The surface that this binder covers runs across neighbouring strands of the molybdopterin synthase sulfur carrier subunit from Actinomycetota. A phenylalanine and two leucines form a hydrophobic patch there, with charged and polar side chains around its rim. Beside it lies the C-terminal tail, a loop of prolines, phenylalanine and alanine that ends in two glycines.

The target sequence was: MTVTVRYFAGARAAAGVTTESREAASLAELVGQIVDDHGERLERVLTACSFLVDGTQTRDRSLVLSPGAVVDVLPPFAGG

The starting design, a helical minibinder of 77 residues, was: DISENDALGKIMILQDEAVMKYGDDEKKLKKVVKKLLKKFKGKLSAKTFKKFVIRGAKALGSKKAAKILIKLAKQLV

All structures and binding effects described here came from computation, and none from experiment. In the starting model, the binder's first helix laid Leu8, Met12 and Ile13 against the patch and tail, while its Asp16 and Met20 met target Arg12. From the third helix, binder Arg55 reached target Ala78. Each variant was made from, and compared with, the best design at that point, called the parent. Swaps were carried forward only when predicted binding improved.

The first swap, G9Y, replaced a first-helix glycine that only grazed target Leu74 and Phe77. Predicted binding was essentially unchanged, and the glycine stayed. The tyrosine hydrogen-bonded to target Ser50 and lay against Leu52, Gln57, Leu74 and Phe77, so added contact alone brought no clear gain.

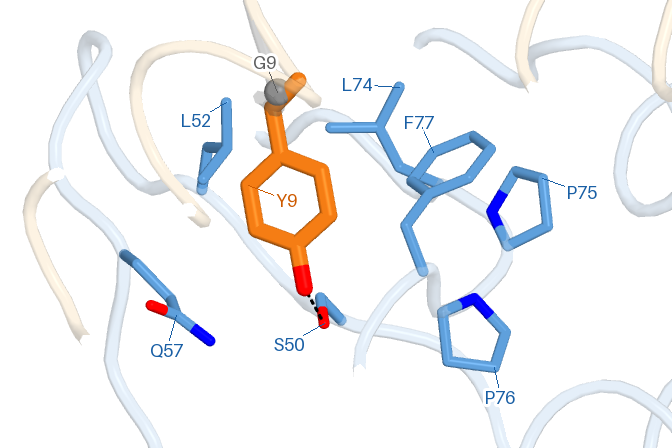
G9Y near target Ser50, Leu52, Gln57, Leu74 and Phe77, with the old residue gray, the new one orange and the target blue. Each close-up shows one of several predicted models, with close polar atoms joined by dashes; the text goes by what most predictions agree on, which may be fewer bonds.

M12F altered a first-helix methionine nestled among target Phe8, Leu74, Pro75 and Phe77. Predicted binding improved, and this variant became the parent. The phenylalanine kept the same partners, while binder Ala59 gained contact with target Pro75 and Phe77 and binder Met20 left target Arg12. A rigid aromatic ring probably filled this hydrophobic site better than a flexible chain.

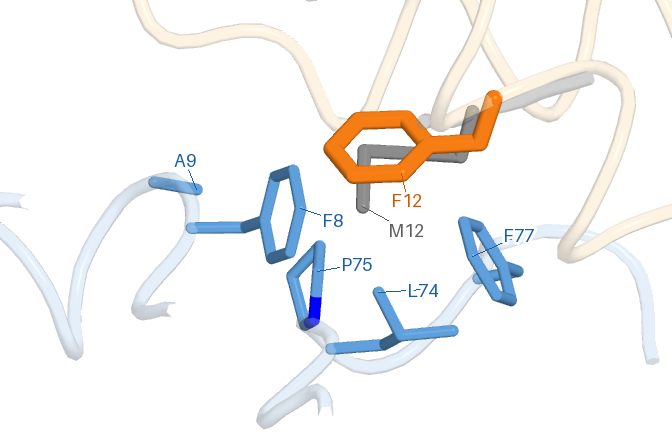
M12F among target Phe8, Leu74, Pro75 and Phe77.

Binder Asp16, which touched target Phe8 and formed a salt bridge with target Arg12, was exchanged in D16T. Predicted binding was greatly reduced, and the binder could not be placed reliably. Threonine is uncharged, so loss of the salt bridge was a likely cause.

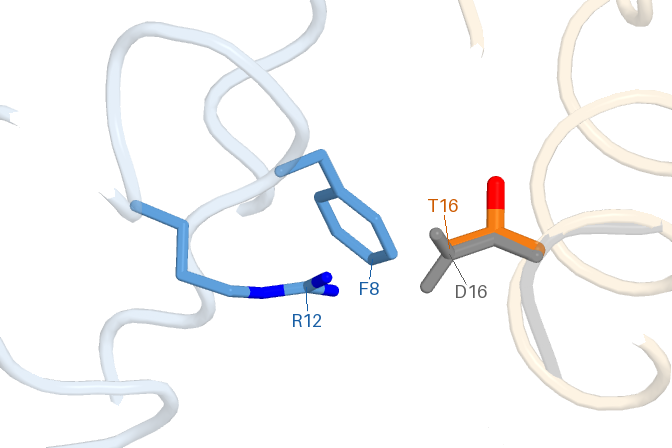
D16T laid onto the parent's pose, beside target Phe8 and Arg12.

The next variant combined D6N, K10T and A59M. Binder Asp6 had hydrogen-bonded to the backbone of target Gln57, binder Lys10 had no lasting partner, and third-helix Ala59 rested on target Pro75 and Phe77. Together the swaps reduced predicted binding. The asparagine kept the hydrogen bond and also touched target Thr56, the threonine stayed free, and the methionine kept alanine's partners. These contacts neither explained the loss nor singled out a swap.

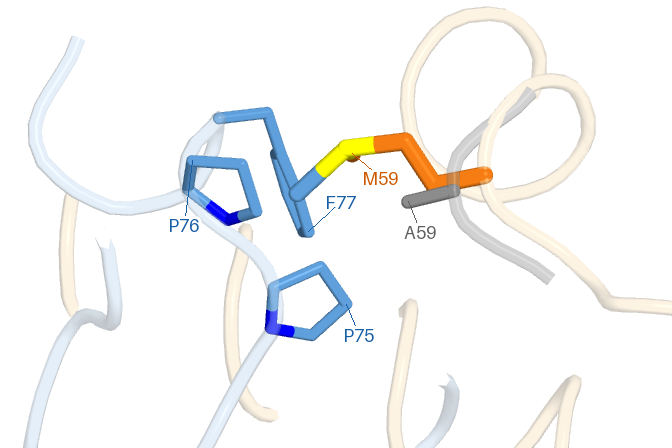
A59M beside target Pro75, Pro76 and Phe77.

K10I changed only that unengaged lysine on the first helix. Predicted binding improved, and the swap was kept. The isoleucine just brushed target Leu52 and Gly55. A nonpolar group may have suited the edge of the patch, although such light contact was a thin explanation.

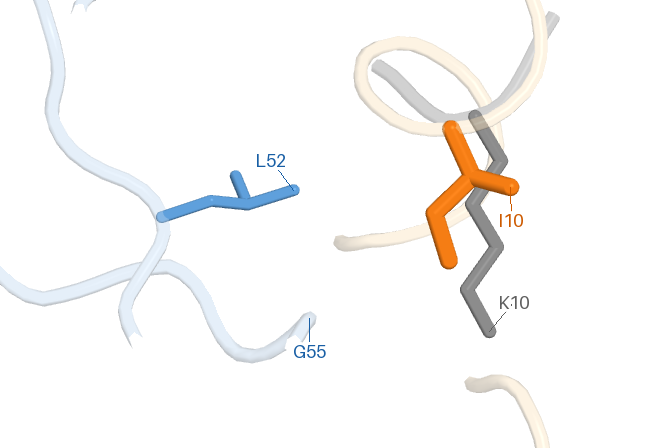
K10I near target Leu52 and Gly55.

F12V, D16S and E17V came together on the first helix. They replaced the ring in the hydrophobic site, the aspartate paired with target Arg12 and a glutamate paired with target Arg6. Predicted binding fell steeply, leaving no trustworthy model of the complex. Lost bulk and lost salt bridges could each have contributed.

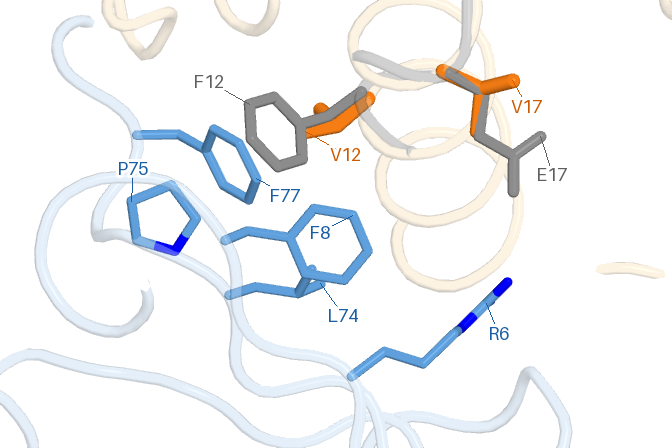
F12V and E17V laid onto the parent's pose, with target Arg6, Phe8, Leu74, Pro75 and Phe77.

On the third helix, G56N gave a side chain to a glycine that skimmed target Phe77. The result was a large reduction in predicted binding. The asparagine made only glancing contact with target Phe77 and Ala78. Binder Arg55 lost its hydrogen bond to the backbone of target Ala78, and binder Ala59 parted from target Phe77. In this parent, the added bulk seemed to unsettle the tail without a compensating bond.

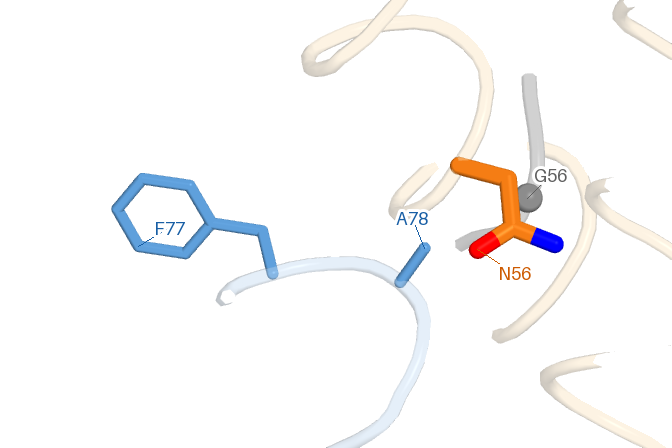
G56N beside target Phe77 and Ala78.

F12L put a branched aliphatic group in place of the binder ring that touched target Phe8, Leu74, Pro75 and Phe77. Predicted binding was much reduced. Leucine missed target Phe8 while keeping the other partners, which suggested that it filled the site less fully. A hydrogen bond from binder Asp16 to the backbone of target Ala9, and the return of binder Met20 to target Arg12, did not make up the difference.

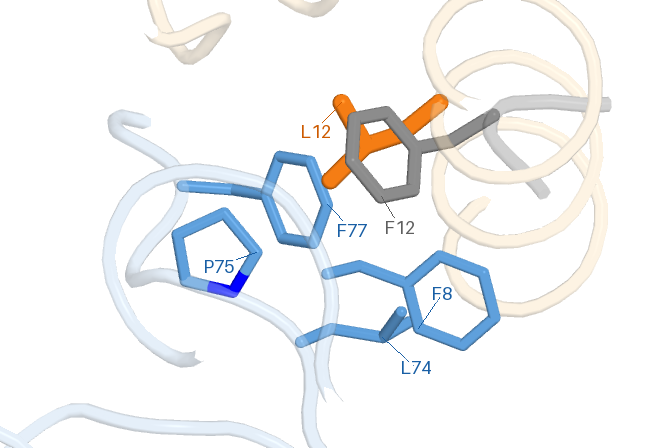
F12L among target Phe8, Leu74, Pro75 and Phe77.

F12M returned the same ring, with the same neighbours, to the original methionine. This reduced predicted binding sharply. The contacts shifted as they had with leucine, including the loss of target Phe8. Methionine had reached that residue in the starting design and still trailed phenylalanine, so shape and rigidity probably mattered beyond any single contact.

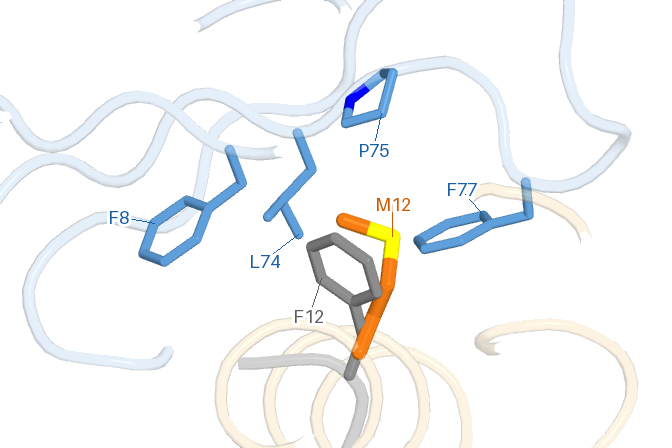
F12M among target Phe8, Leu74, Pro75 and Phe77.

D16Y set an aromatic side chain where the binder's aspartate met target Phe8 and Arg12. Predicted binding dropped far below the parent's, and no dependable pose emerged. A large neutral residue had now fared like a small one, pointing to the negative charge as the likely requirement.

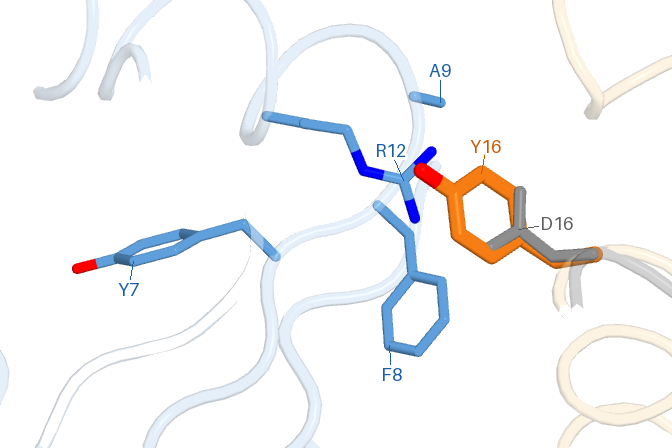
D16Y laid onto the parent's pose, near target Phe8, Ala9 and Arg12.

R55H shortened the third-helix arginine that hydrogen-bonded to the backbone of target Ala78. Predicted binding was strongly reduced. The histidine leaned on target Gly79 but made no such bond, presumably because it lacked arginine's reach and spread of donor groups.

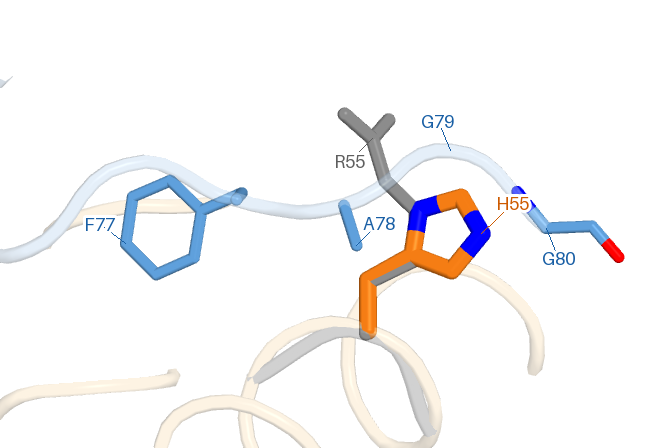
R55H along the target tail from Phe77 to Gly80.

L8Y, I13K and A59V were then made together. Binder Leu8 had lain on target Phe77, Ile13 on target Phe8, Asp72 and Leu74, and Ala59 on target Pro75 and Phe77. Predicted binding declined severely, and the binder's placement became uncertain. Burying a lysine against the hydrophobic patch was a plausible cost, even with target Asp72 nearby, but the other swaps might also have crowded the tail.

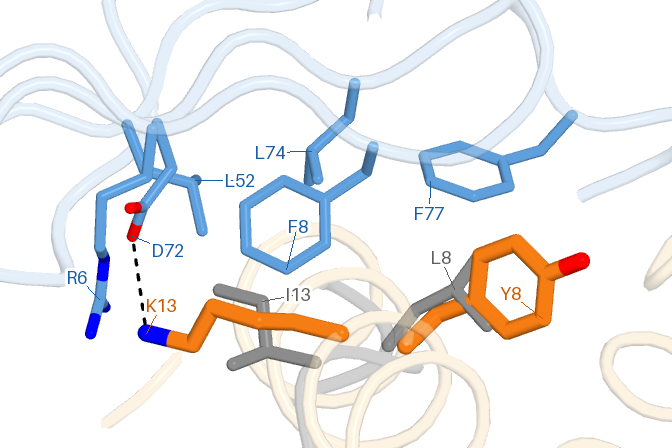
I13K and L8Y with target Phe8, Asp72, Leu74 and Phe77.

F12Y added only a hydroxyl to the binder ring seated among target Phe8, Leu74, Pro75 and Phe77. Predicted binding was greatly reduced. The tyrosine kept all of those partners, so the contacts offered no explanation. One possibility was that the hydroxyl lost its water without finding a hydrogen bond in return.

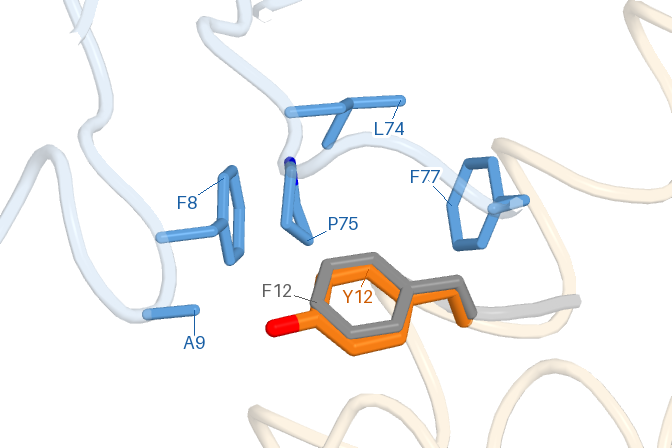
F12Y among target Phe8, Ala9, Leu74, Pro75 and Phe77.

Another variant paired F12L, at that same hydrophobic site, with G56A, at the binder glycine bordering target Phe77. A large loss of predicted binding followed. Leucine again missed target Phe8, and the alanine scarcely met target Phe77. Binder Asp16 and Met20 gained contacts, but binder Asp6 lost its hydrogen bond, and Ile13 and Ala59 lost target Asp72 and Phe77, respectively. Since F12L had been costly alone, the alanine's share remained unknown.

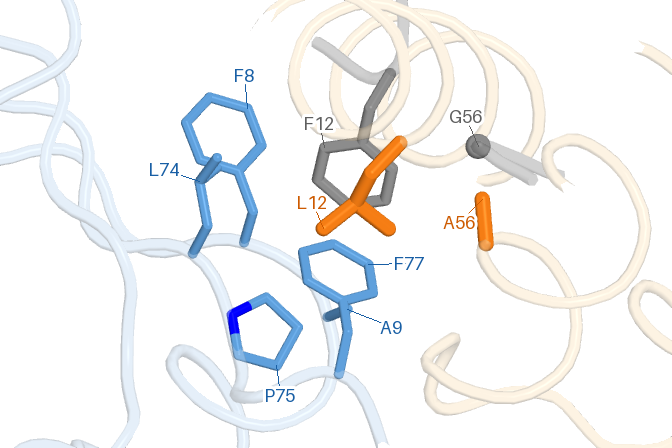
F12L and G56A with target Phe8, Leu74, Pro75 and Phe77.

D6M replaced the aspartate near the start of the first helix that bonded to the backbone of target Gln57. Predicted binding was reduced. Methionine made only faint contact with target Gly55, and its side chain could not stand in for the hydrogen bond, which probably accounted for the loss.

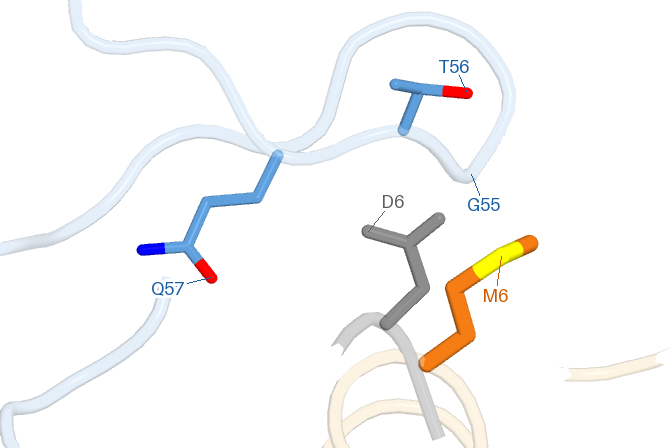
D6M near target Gly55, Thr56 and Gln57.

D1S and N5E altered the binder's N-terminal loop, where Asp1 had no persistent contact and Asn5 grazed target Gln57. Predicted binding improved, and both swaps passed into the parent. The serine remained free, the glutamate settled against target Gln57, and binder Arg55 gained a hydrogen bond to the backbone of target Phe77. The longer side chain at position 5 may have helped, but neither swap was tested alone.

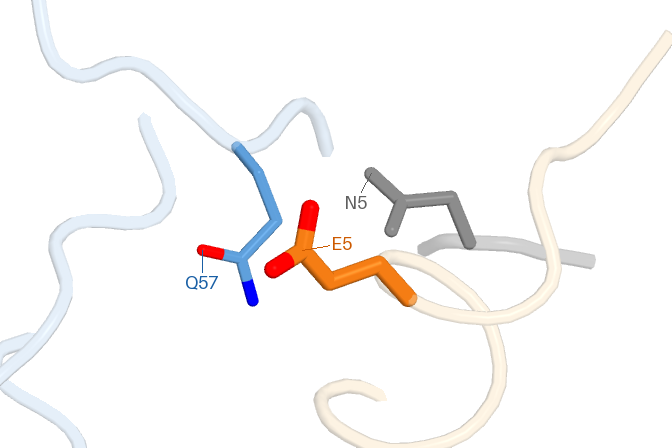
N5E beside target Gln57.

L8P, G9Y and G56N changed three binder residues around target Phe77. The leucine had rested on that ring and both glycines had touched it lightly, with Gly9 also close to target Leu74. The combination improved predicted binding and became the parent.

The contacts had shifted toward the tip of the target's tail. Binder Pro8 lay on target Gly79, and binder Asn56 hydrogen-bonded to that glycine's backbone. Binder Tyr9 spanned target Ser50, Leu52, Gln57, Leu74, Ala78 and Gly79. Binder Phe12 traded target Phe8 for Ala9 and Ala78, binder Asp16 bonded to the backbone of target Ala9, and binder Glu5 left target Gln57. In earlier parents G9Y alone had been neutral and G56N alone very costly, so the swaps probably worked through a shared rearrangement of the tail. Proline may have been tolerated because it sat near the start of its helix.

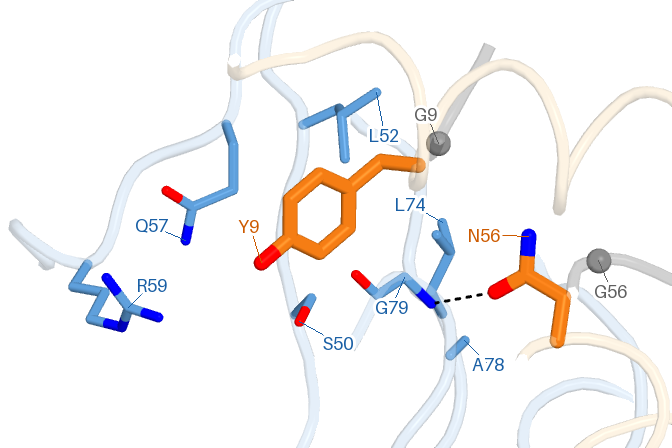
G9Y and G56N with target Ser50, Leu52, Gln57, Leu74, Ala78 and Gly79.

P8L and N56G reversed the swaps at the proline and asparagine that met target Gly79, while I10L in the same variant changed an isoleucine now resting on target Gly55. Predicted binding was heavily reduced. Binder Leu8, Tyr9 and Phe12 all engaged target Phe77, and the tyrosine let go of target Ala78 and Gly79. Binder positions 10 and 56 had no stable partners, and Asp6 lost its hydrogen bond. The tail appeared to have slipped back toward its earlier arrangement, though the part played by I10L could not be separated.

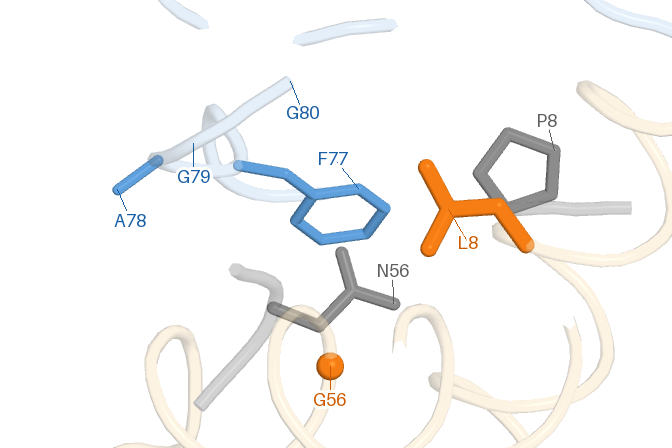
N56G and P8L along the target tail from Phe77 to Gly80.

A59K placed a long, charged side chain where the binder's alanine touched target Ala78. Predicted binding fell markedly. The lysine kept that contact, but binder Pro8 lost target Gly79, and binder Tyr9 exchanged target Ala78 and Gly79 for Phe77. The larger residue probably displaced the tail's tip from the first helix.

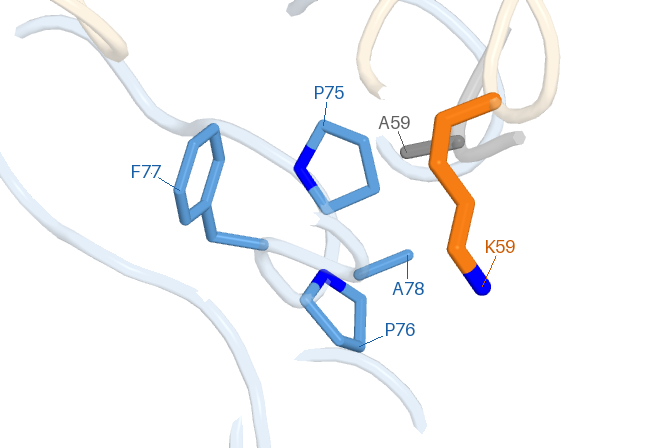
A59K beside target Pro75, Pro76, Phe77 and Ala78.

The best design overall carried D1S, N5E, L8P, G9Y, K10I, M12F and G56N. Its predicted binding was greatly improved over the start, and its interface was modelled with confidence.

Its sequence was: SISEEDAPYIIFILQDEAVMKYGDDEKKLKKVVKKLLKKFKGKLSAKTFKKFVIRNAKALGSKKAAKILIKLAKQLV

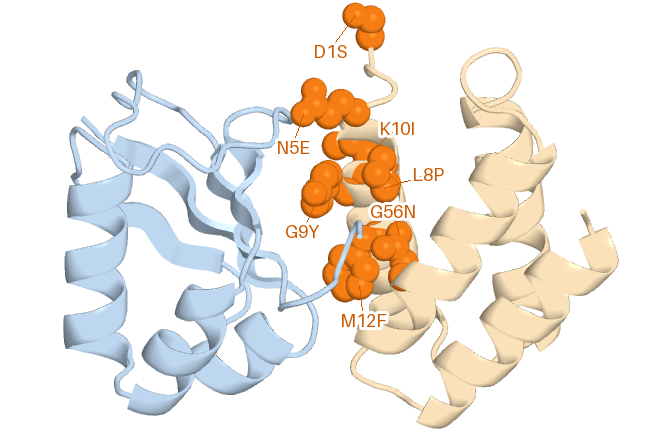
The final complex, with the target pale blue, the binder pale orange and the side chains that differ from the start as orange spheres.

Against this target, the predictions favored a first helix with a hydrophobic center and acidic flanks. Binder position 12 called for phenylalanine, ahead of leucine, methionine and even tyrosine. Beside it, Ile13 covered target Phe8 and Leu74, and isoleucine was preferred to lysine at position 10. On the flanks, binder Asp16 paired with target Arg12 and binder Asp6 bonded to the backbone of target Gln57. Binder Glu17 paired with target Arg6, although, like Ile13, it was never changed alone.

For the target's tail, the predictions favored binder Pro8, Tyr9 and Asn56 as a set, together with a long hydrogen-bond donor, arginine, at position 55 and a small alanine at position 59. They argued against neutralizing position 16, shrinking or hydroxylating the ring at 12, shortening 55, enlarging 59, and introducing Asn56 without the accompanying changes in the first helix.